A designed minibinder against an archaeal nucleotidyltransferase domain

A phenylalanine stands out from one helix of this target, and side chains from two binder helices gather around it. The target is an archaeal polymerase beta nucleotidyltransferase domain-containing protein, and the binder is a 79-residue miniprotein. All structures here are models, and computation rather than experiment decides whether a swap strengthens binding, weakens it or leaves it alone.

Target sequence: MSLKNMEFDLGKLFEKKIEIIAAYLYGSFLYAENPNDIDIGLLIKENFQPDHLYEIKLARELEKMLKTRYNNFKPIDVRILNHKSLRFLFSIFNNSKVIYSKNDLERCNFEDKIIKQYFDIKPHYDFYDKMRYVRYANE

Starting binder sequence: MSEKEREAEKILRRYAKEIIRIQAYRVKRHGISREEAKARIFDLLDYVLEKLRSELGGVASKIFQEIKQEALRKFEEER

The predicted pose of the binder on its target:
């Protein structure tokens, strides 16, 4: 299964959904040769109110498309990112691939907001003290 | 230079390294343009400087400009 072809097909589906600003591929699918599942994070518009089944319904829709087009049954896990923890979001933004972006400016502004908030809650001393300990360990 | 200023400069240079890494990652994995990434380096550094001003009294303007130019140069090396 070509990642490029999958991204194109997923992108067409995401484009039909006005609430989706961006989608990120993350987790073991980026790194493992034979991952167990496909992890997709969604950035959605703040004025959209998903119900409790939104993530599950979308995951099933994507699975149906990939089953049909690629004869592949890897489960898809869909998570809305908007209100996840800063630590989780910062990790995603540094360990993911953007597979769909309706508006690059809106996406990057959200990412910058999270980056700034992450910098705010990590005292600059504590953050860089961790890097100092790593340096001493490697010297 | 005061000890607080020296400390603020050290911290700002550390944040600059992280900001450069983030922007390089965005270009490589998230597909933003290098022009967009460069503009966001300065915006994020300005944000960190304002935070340091409130906490440590800030960094001399000349030193901050040097940090900005060094960050841009290092970012161009991350190609």
């Amino acid at each position: 299964m070509s990642l490029k072809n999958m991204e194109f097909d997923l992108g067409k589906l995401f484009e039909k959904k006005i609430e989706i600003i961006a989608a990120y591929l993350y987790g073991s699918f980026l790194y493992a040769e034979n991952p167990n599942d496909i992890d997709i994070g969604l950035l959605i518009k703040e004025n959209f109110q998903p119900d409790h089944l939104y993530e599950i319904k979308l995951a099933r829709e994507l699975e149906k498309m990939l089953k049909t087009r690629y004869n592949n049954f890897k489960p898809i896990d869909v998570r809305i990112l908007n209100h996840k923890s800063l630590r989780f979001l910062f990790s995603i933004f540094n360990n993911s691939k953007v597979i769909y972006s309706k508006n690059d400016l809106e996406r990057c502004n959200f990412e910058d907001k999270i980056i700034k908030q992450y910098f705010d809650i990590k005292p600059h001393y504590d953050f860089y003290d961790k890097m100092r300990y790593v340096r001493y360990a490697n010297e | 230079m005061s000890e607080k200023e020296r400390e603020a400069e050290k911290i700002l240079r550390r944040y600059a390294k992280e900001i450069i890494r983030i922007q390089a990652y965005r270009v490589k994995r998230h597909g933003i343009s290098r022009e967009e990434a460069k503009a966001r380096i300065f915006d994020l550094l300005d944000y960190v400087l304002e935070k340091l001003r409130s906490e440590l009294g800030g960094v001399a303007s000349k030193i901050f400009q040097e940090i900005k130019q060094e960050a841009l140069r290092k970012f161009e090396e991350e190609r």

That phenylalanine is the target's F119, surrounded by the binder's Y15, E18, I19 and I22 from helix 1 and V48 from helix 2. To one side, binder R26 and R40 meet the target's acidic E111 and D112, and binder H30 reaches the strand carrying V98. Each design makes one swap in the parent sequence, the best binder so far, and is compared with it.

R40H, in binder helix 2, is predicted to be harmful. The arginine lies against target C108, hydrogen-bonds to N109 and forms a salt bridge with D112. Histidine, shorter and mostly uncharged, only touches D112, so the lost charge pairing is a plausible cause.

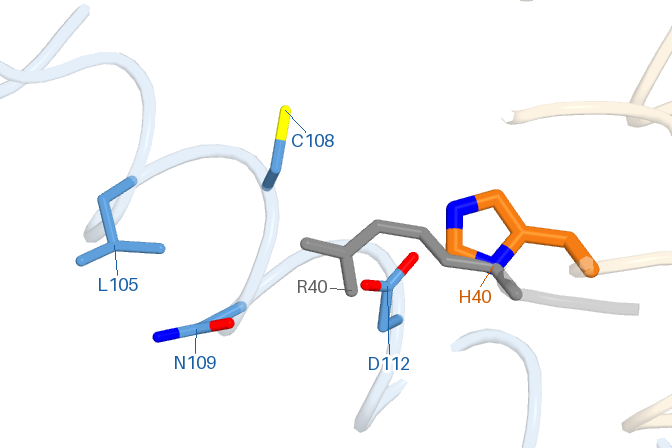
The R40H swap beside target C108, N109 and D112, with the old side chain gray, the new one orange and target residues blue. Each close-up shows one of several predicted models, with close polar atoms joined by dashes; the text counts only contacts that most of the models share.

With L44A, a turn further along helix 2, the binder is much less likely to bind, by the model. Leucine rests against target K116, whereas alanine makes no lasting contact, and binder R40 lets go of C108 and N109. Lysine has a long hydrocarbon stem, and a methyl group is probably too small to cover it.

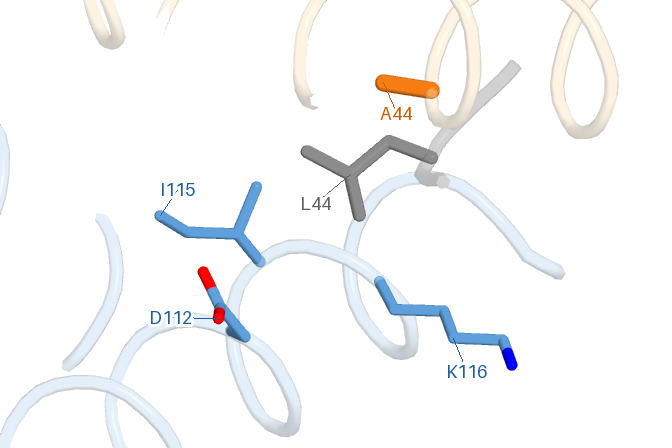
L44A with target D112, I115 and K116.

R40V is predicted to be very harmful. Valine only grazes target D112 and replaces none of arginine's polar bonds. Together with the histidine result, this suggests that the position needs reach and positive charge.

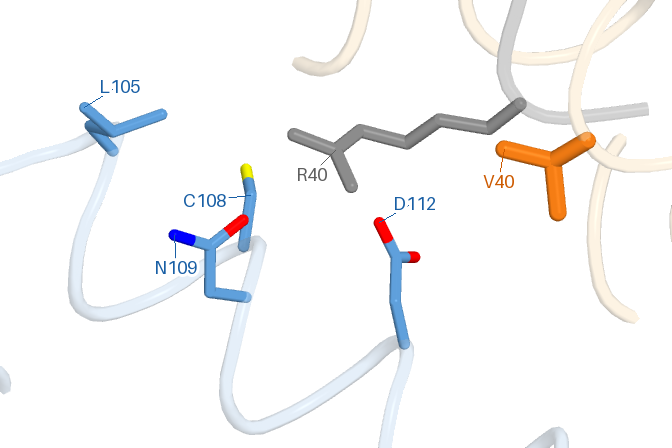
R40V with target C108, N109 and D112.

The E18S design, altered in helix 1, is less likely to bind, by the model. Serine still touches target F119, as glutamate does, but offers less surface and no charge, and either loss could matter. The binder's K4 and A8 gain contact with target F127, a reminder that new contacts need not mean a better design.

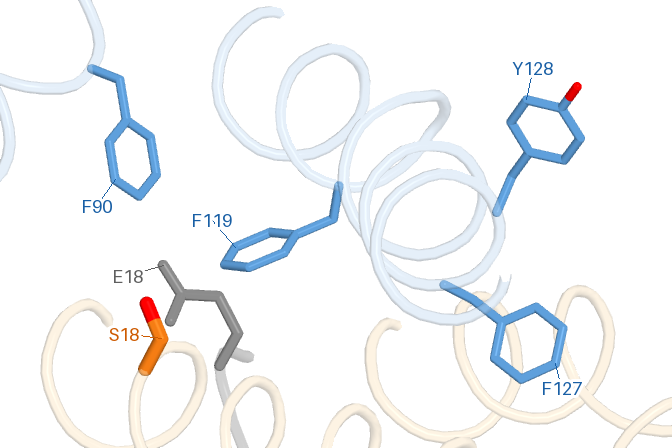
E18S with target F90 and F119.

R14F, also in helix 1, is predicted to be harmful. The arginine has no persistent partner on the target, while phenylalanine meets H124 and F127. Far away, however, binder H30 loses target Y24, F93 and R107. The new ring may favor a shifted pose that costs more than it gains.

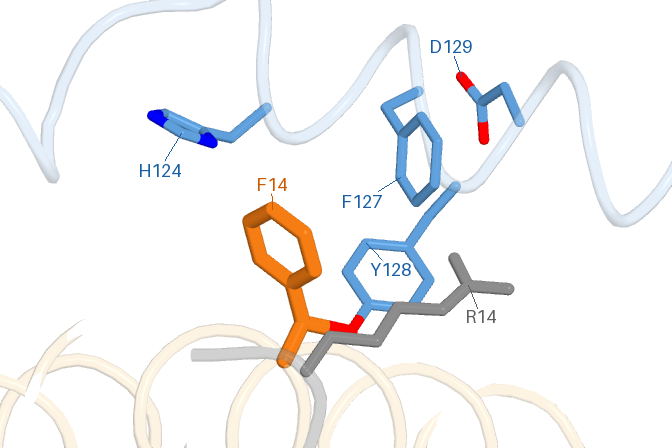
R14F with target H124 and F127.

R14K is predicted to be harmless, with no clear gain either. Lysine, like arginine, stays free of the target. A flexible, positive side chain seems to leave the interface undisturbed.

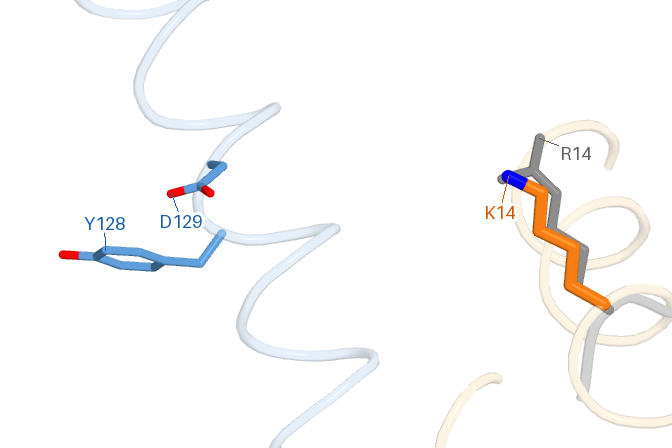
R14K with target Y128 and D129.

For Y15F, the model finds binding about as likely as before. Both rings lie against target F119, so the tyrosine hydroxyl appears dispensable in this parent sequence. Nearby, binder E18 gains a salt bridge to target K122.

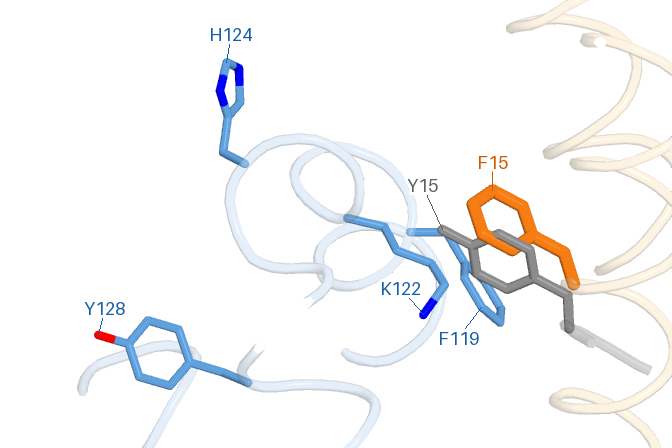
Y15F with target F119 and K122.

Y25F, later in helix 1, is predicted to make little difference. Tyrosine touches target N94 and hydrogen-bonds to the backbone of S96. Phenylalanine gives up that bond and settles against F93, N94 and N95. Either the trade is even or the position contributes little.

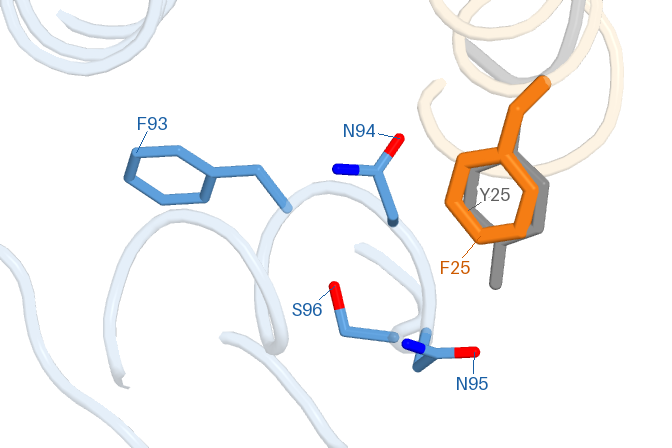
Y25F with target F93, N94, N95 and S96.

E55Y, in helix 2, makes the binder less likely to bind, by the model. Glutamate's hydrogen bond to target H124 gives way to a ring contact with F127, and binder H30 loses Y24 and R107. As with R14F, an added ring at this end accompanies a looser hold at the other, perhaps because the binder tilts.

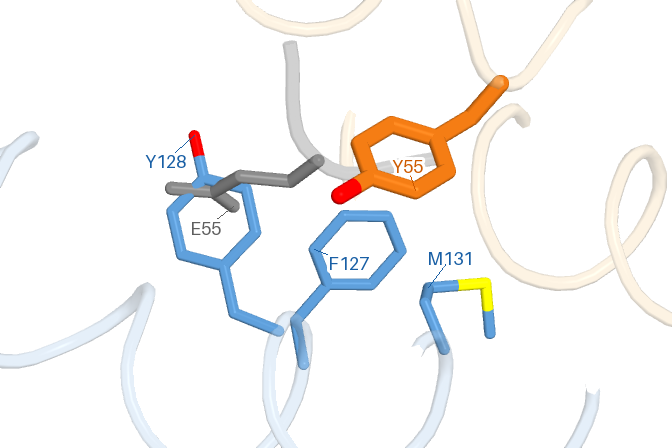
E55Y with target F127 and Y128, the old binder overlaid on the new pose.

The prediction for K51Y is that it is very harmful. This helix 2 lysine lies against target D120, where a positive charge is well suited. Tyrosine meets H124 instead, while binder I22 loses I115 and R40 loses C108 and N109. Both the missing charge and the added bulk could contribute.

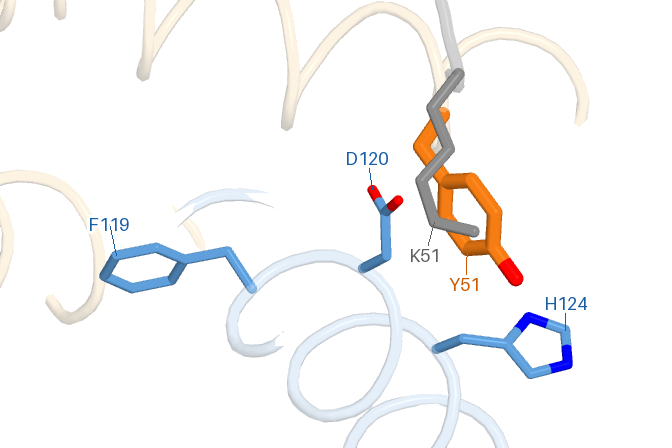
K51Y with target D120 and H124.

Y47H, a turn earlier in helix 2, is predicted to be helpful. Histidine keeps tyrosine's contacts with target K116 and D120, including the hydrogen bond to D120. Elsewhere, binder K4 and A8 reach F127 and I11 reaches P123, while R40 releases C108 and N109. The smaller ring may let the helices seat better, but similar shifts occur in poorer designs, so the contacts do not settle the cause. The parent sequence now carries H47.

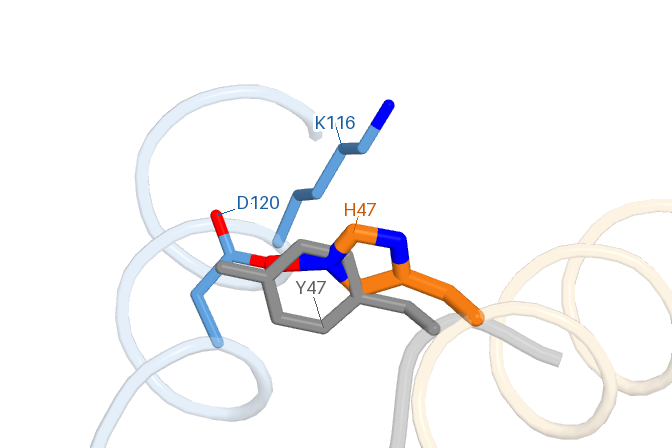
Y47H with target K116 and D120, the old binder overlaid on the new pose.

On this new parent sequence, E18R is much less likely to bind, by the model. Glutamate lies against target F119, whereas arginine leaves it and only brushes F90 and Y118. Reversing the charge may also be unfavorable near target K122.

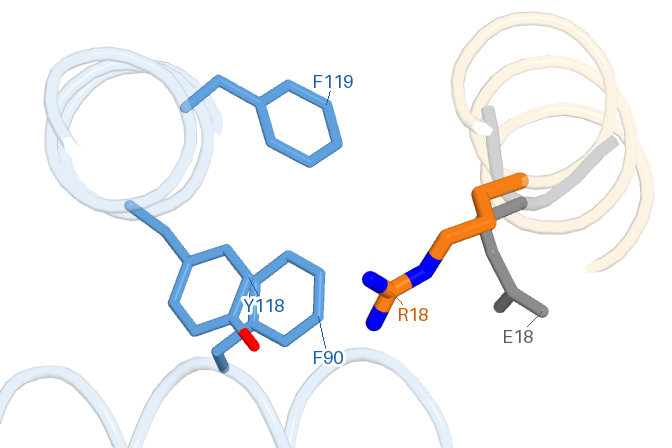
E18R with target F90, Y118 and F119.

E18Q is predicted to be harmful. Glutamine is nearly the same size as glutamate and keeps the contact with target F119, so contacts alone do not explain the drop. Charge offers a reading that fits every swap here: neutral serine and glutamine fall short, and positive arginine falls far short.

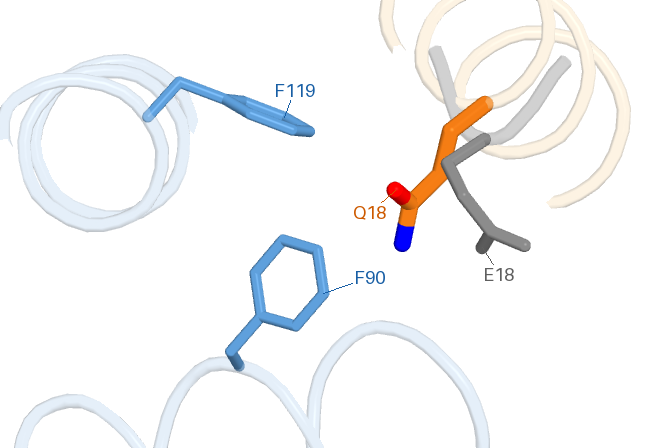
E18Q with target F90 and F119.

R29K, at the end of helix 1, is predicted to leave binding essentially unchanged. Lysine drops arginine's contact with target K97 but retains the hydrogen bond to V98. That bond joins backbone to backbone, so it needs no particular side chain.

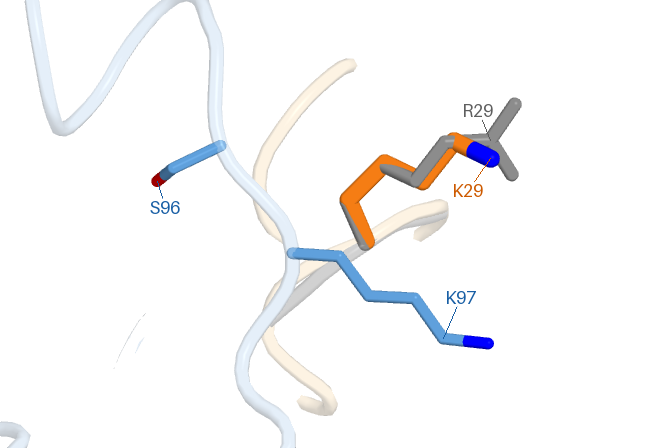
R29K with target S96 and K97.

Y25D is predicted to be harmless overall. In this parent sequence, tyrosine touches target N94, N95 and S96 and bonds to the S96 backbone, while aspartate holds none of them. Other contacts shift too, with binder I32 reaching target D104 and I22 leaving F90. Alongside Y25F, this suggests that the tyrosine matters less than its contacts imply.

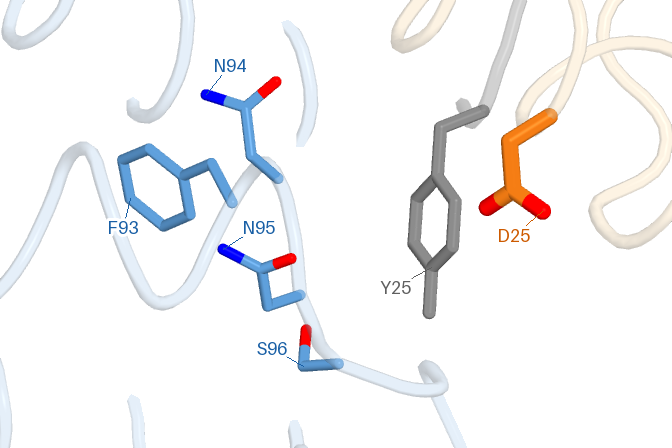
Y25D with target N94, N95 and S96.

With R29N, the design is more likely to bind, by the model. Asparagine keeps the backbone hydrogen bond to target V98 and loses the K97 contact, just as lysine does. Unlike lysine, it also removes a positive charge beside K97, so relief of repulsion is a reasonable inference. N29 joins H47 in the parent sequence.

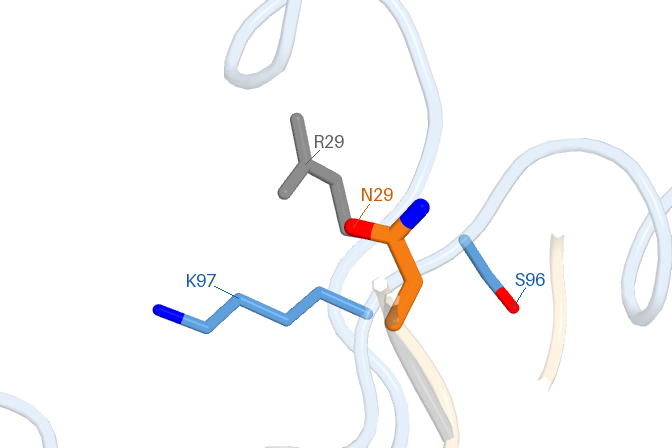
R29N with target S96 and K97.

The best design therefore carries Y47H and R29N. By the model, it is much more likely to bind than the starting binder, and its interface is predicted with confidence.

Final binder sequence: MSEKEREAEKILRRYAKEIIRIQAYRVKNHGISREEAKARIFDLLDHVLEKLRSELGGVASKIFQEIKQEALRKFEEER

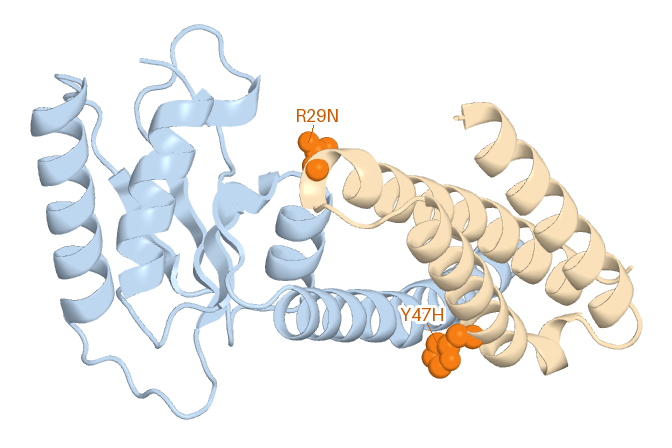
The final complex, with the target pale blue, the binder pale orange and the side chains that differ from the start as orange spheres.

The predictions favor a binder that encloses target F119 and neighboring I115 with nonpolar surface, supplied by Y15, I19, I22, L44 and V48. Leucine at 44 is strongly preferred to alanine, and either tyrosine or phenylalanine served at 15 in the starting binder. In the final model, binder H30 holds the region around target Y24, F93, S96 and V98, R26 pairs with E111 and D112, and K4, A8 and I11 cover F127. These positions were never swapped, so their importance is inferred from structure alone.

Around that core, the predictions favor matched charges and polar partners: arginine at binder position 40 for target D112, lysine at 51 and histidine at 47 for D120, glutamate at 18 near K122, and neutral asparagine at 29 beside K97. Position 25 is tolerant, and 14 accepts arginine or lysine. The changes to avoid are shrinking L44, replacing R40 with a short uncharged residue, neutralizing or reversing E18, and adding aromatic rings at 14, 51 or 55 that reach toward target H124 and F127.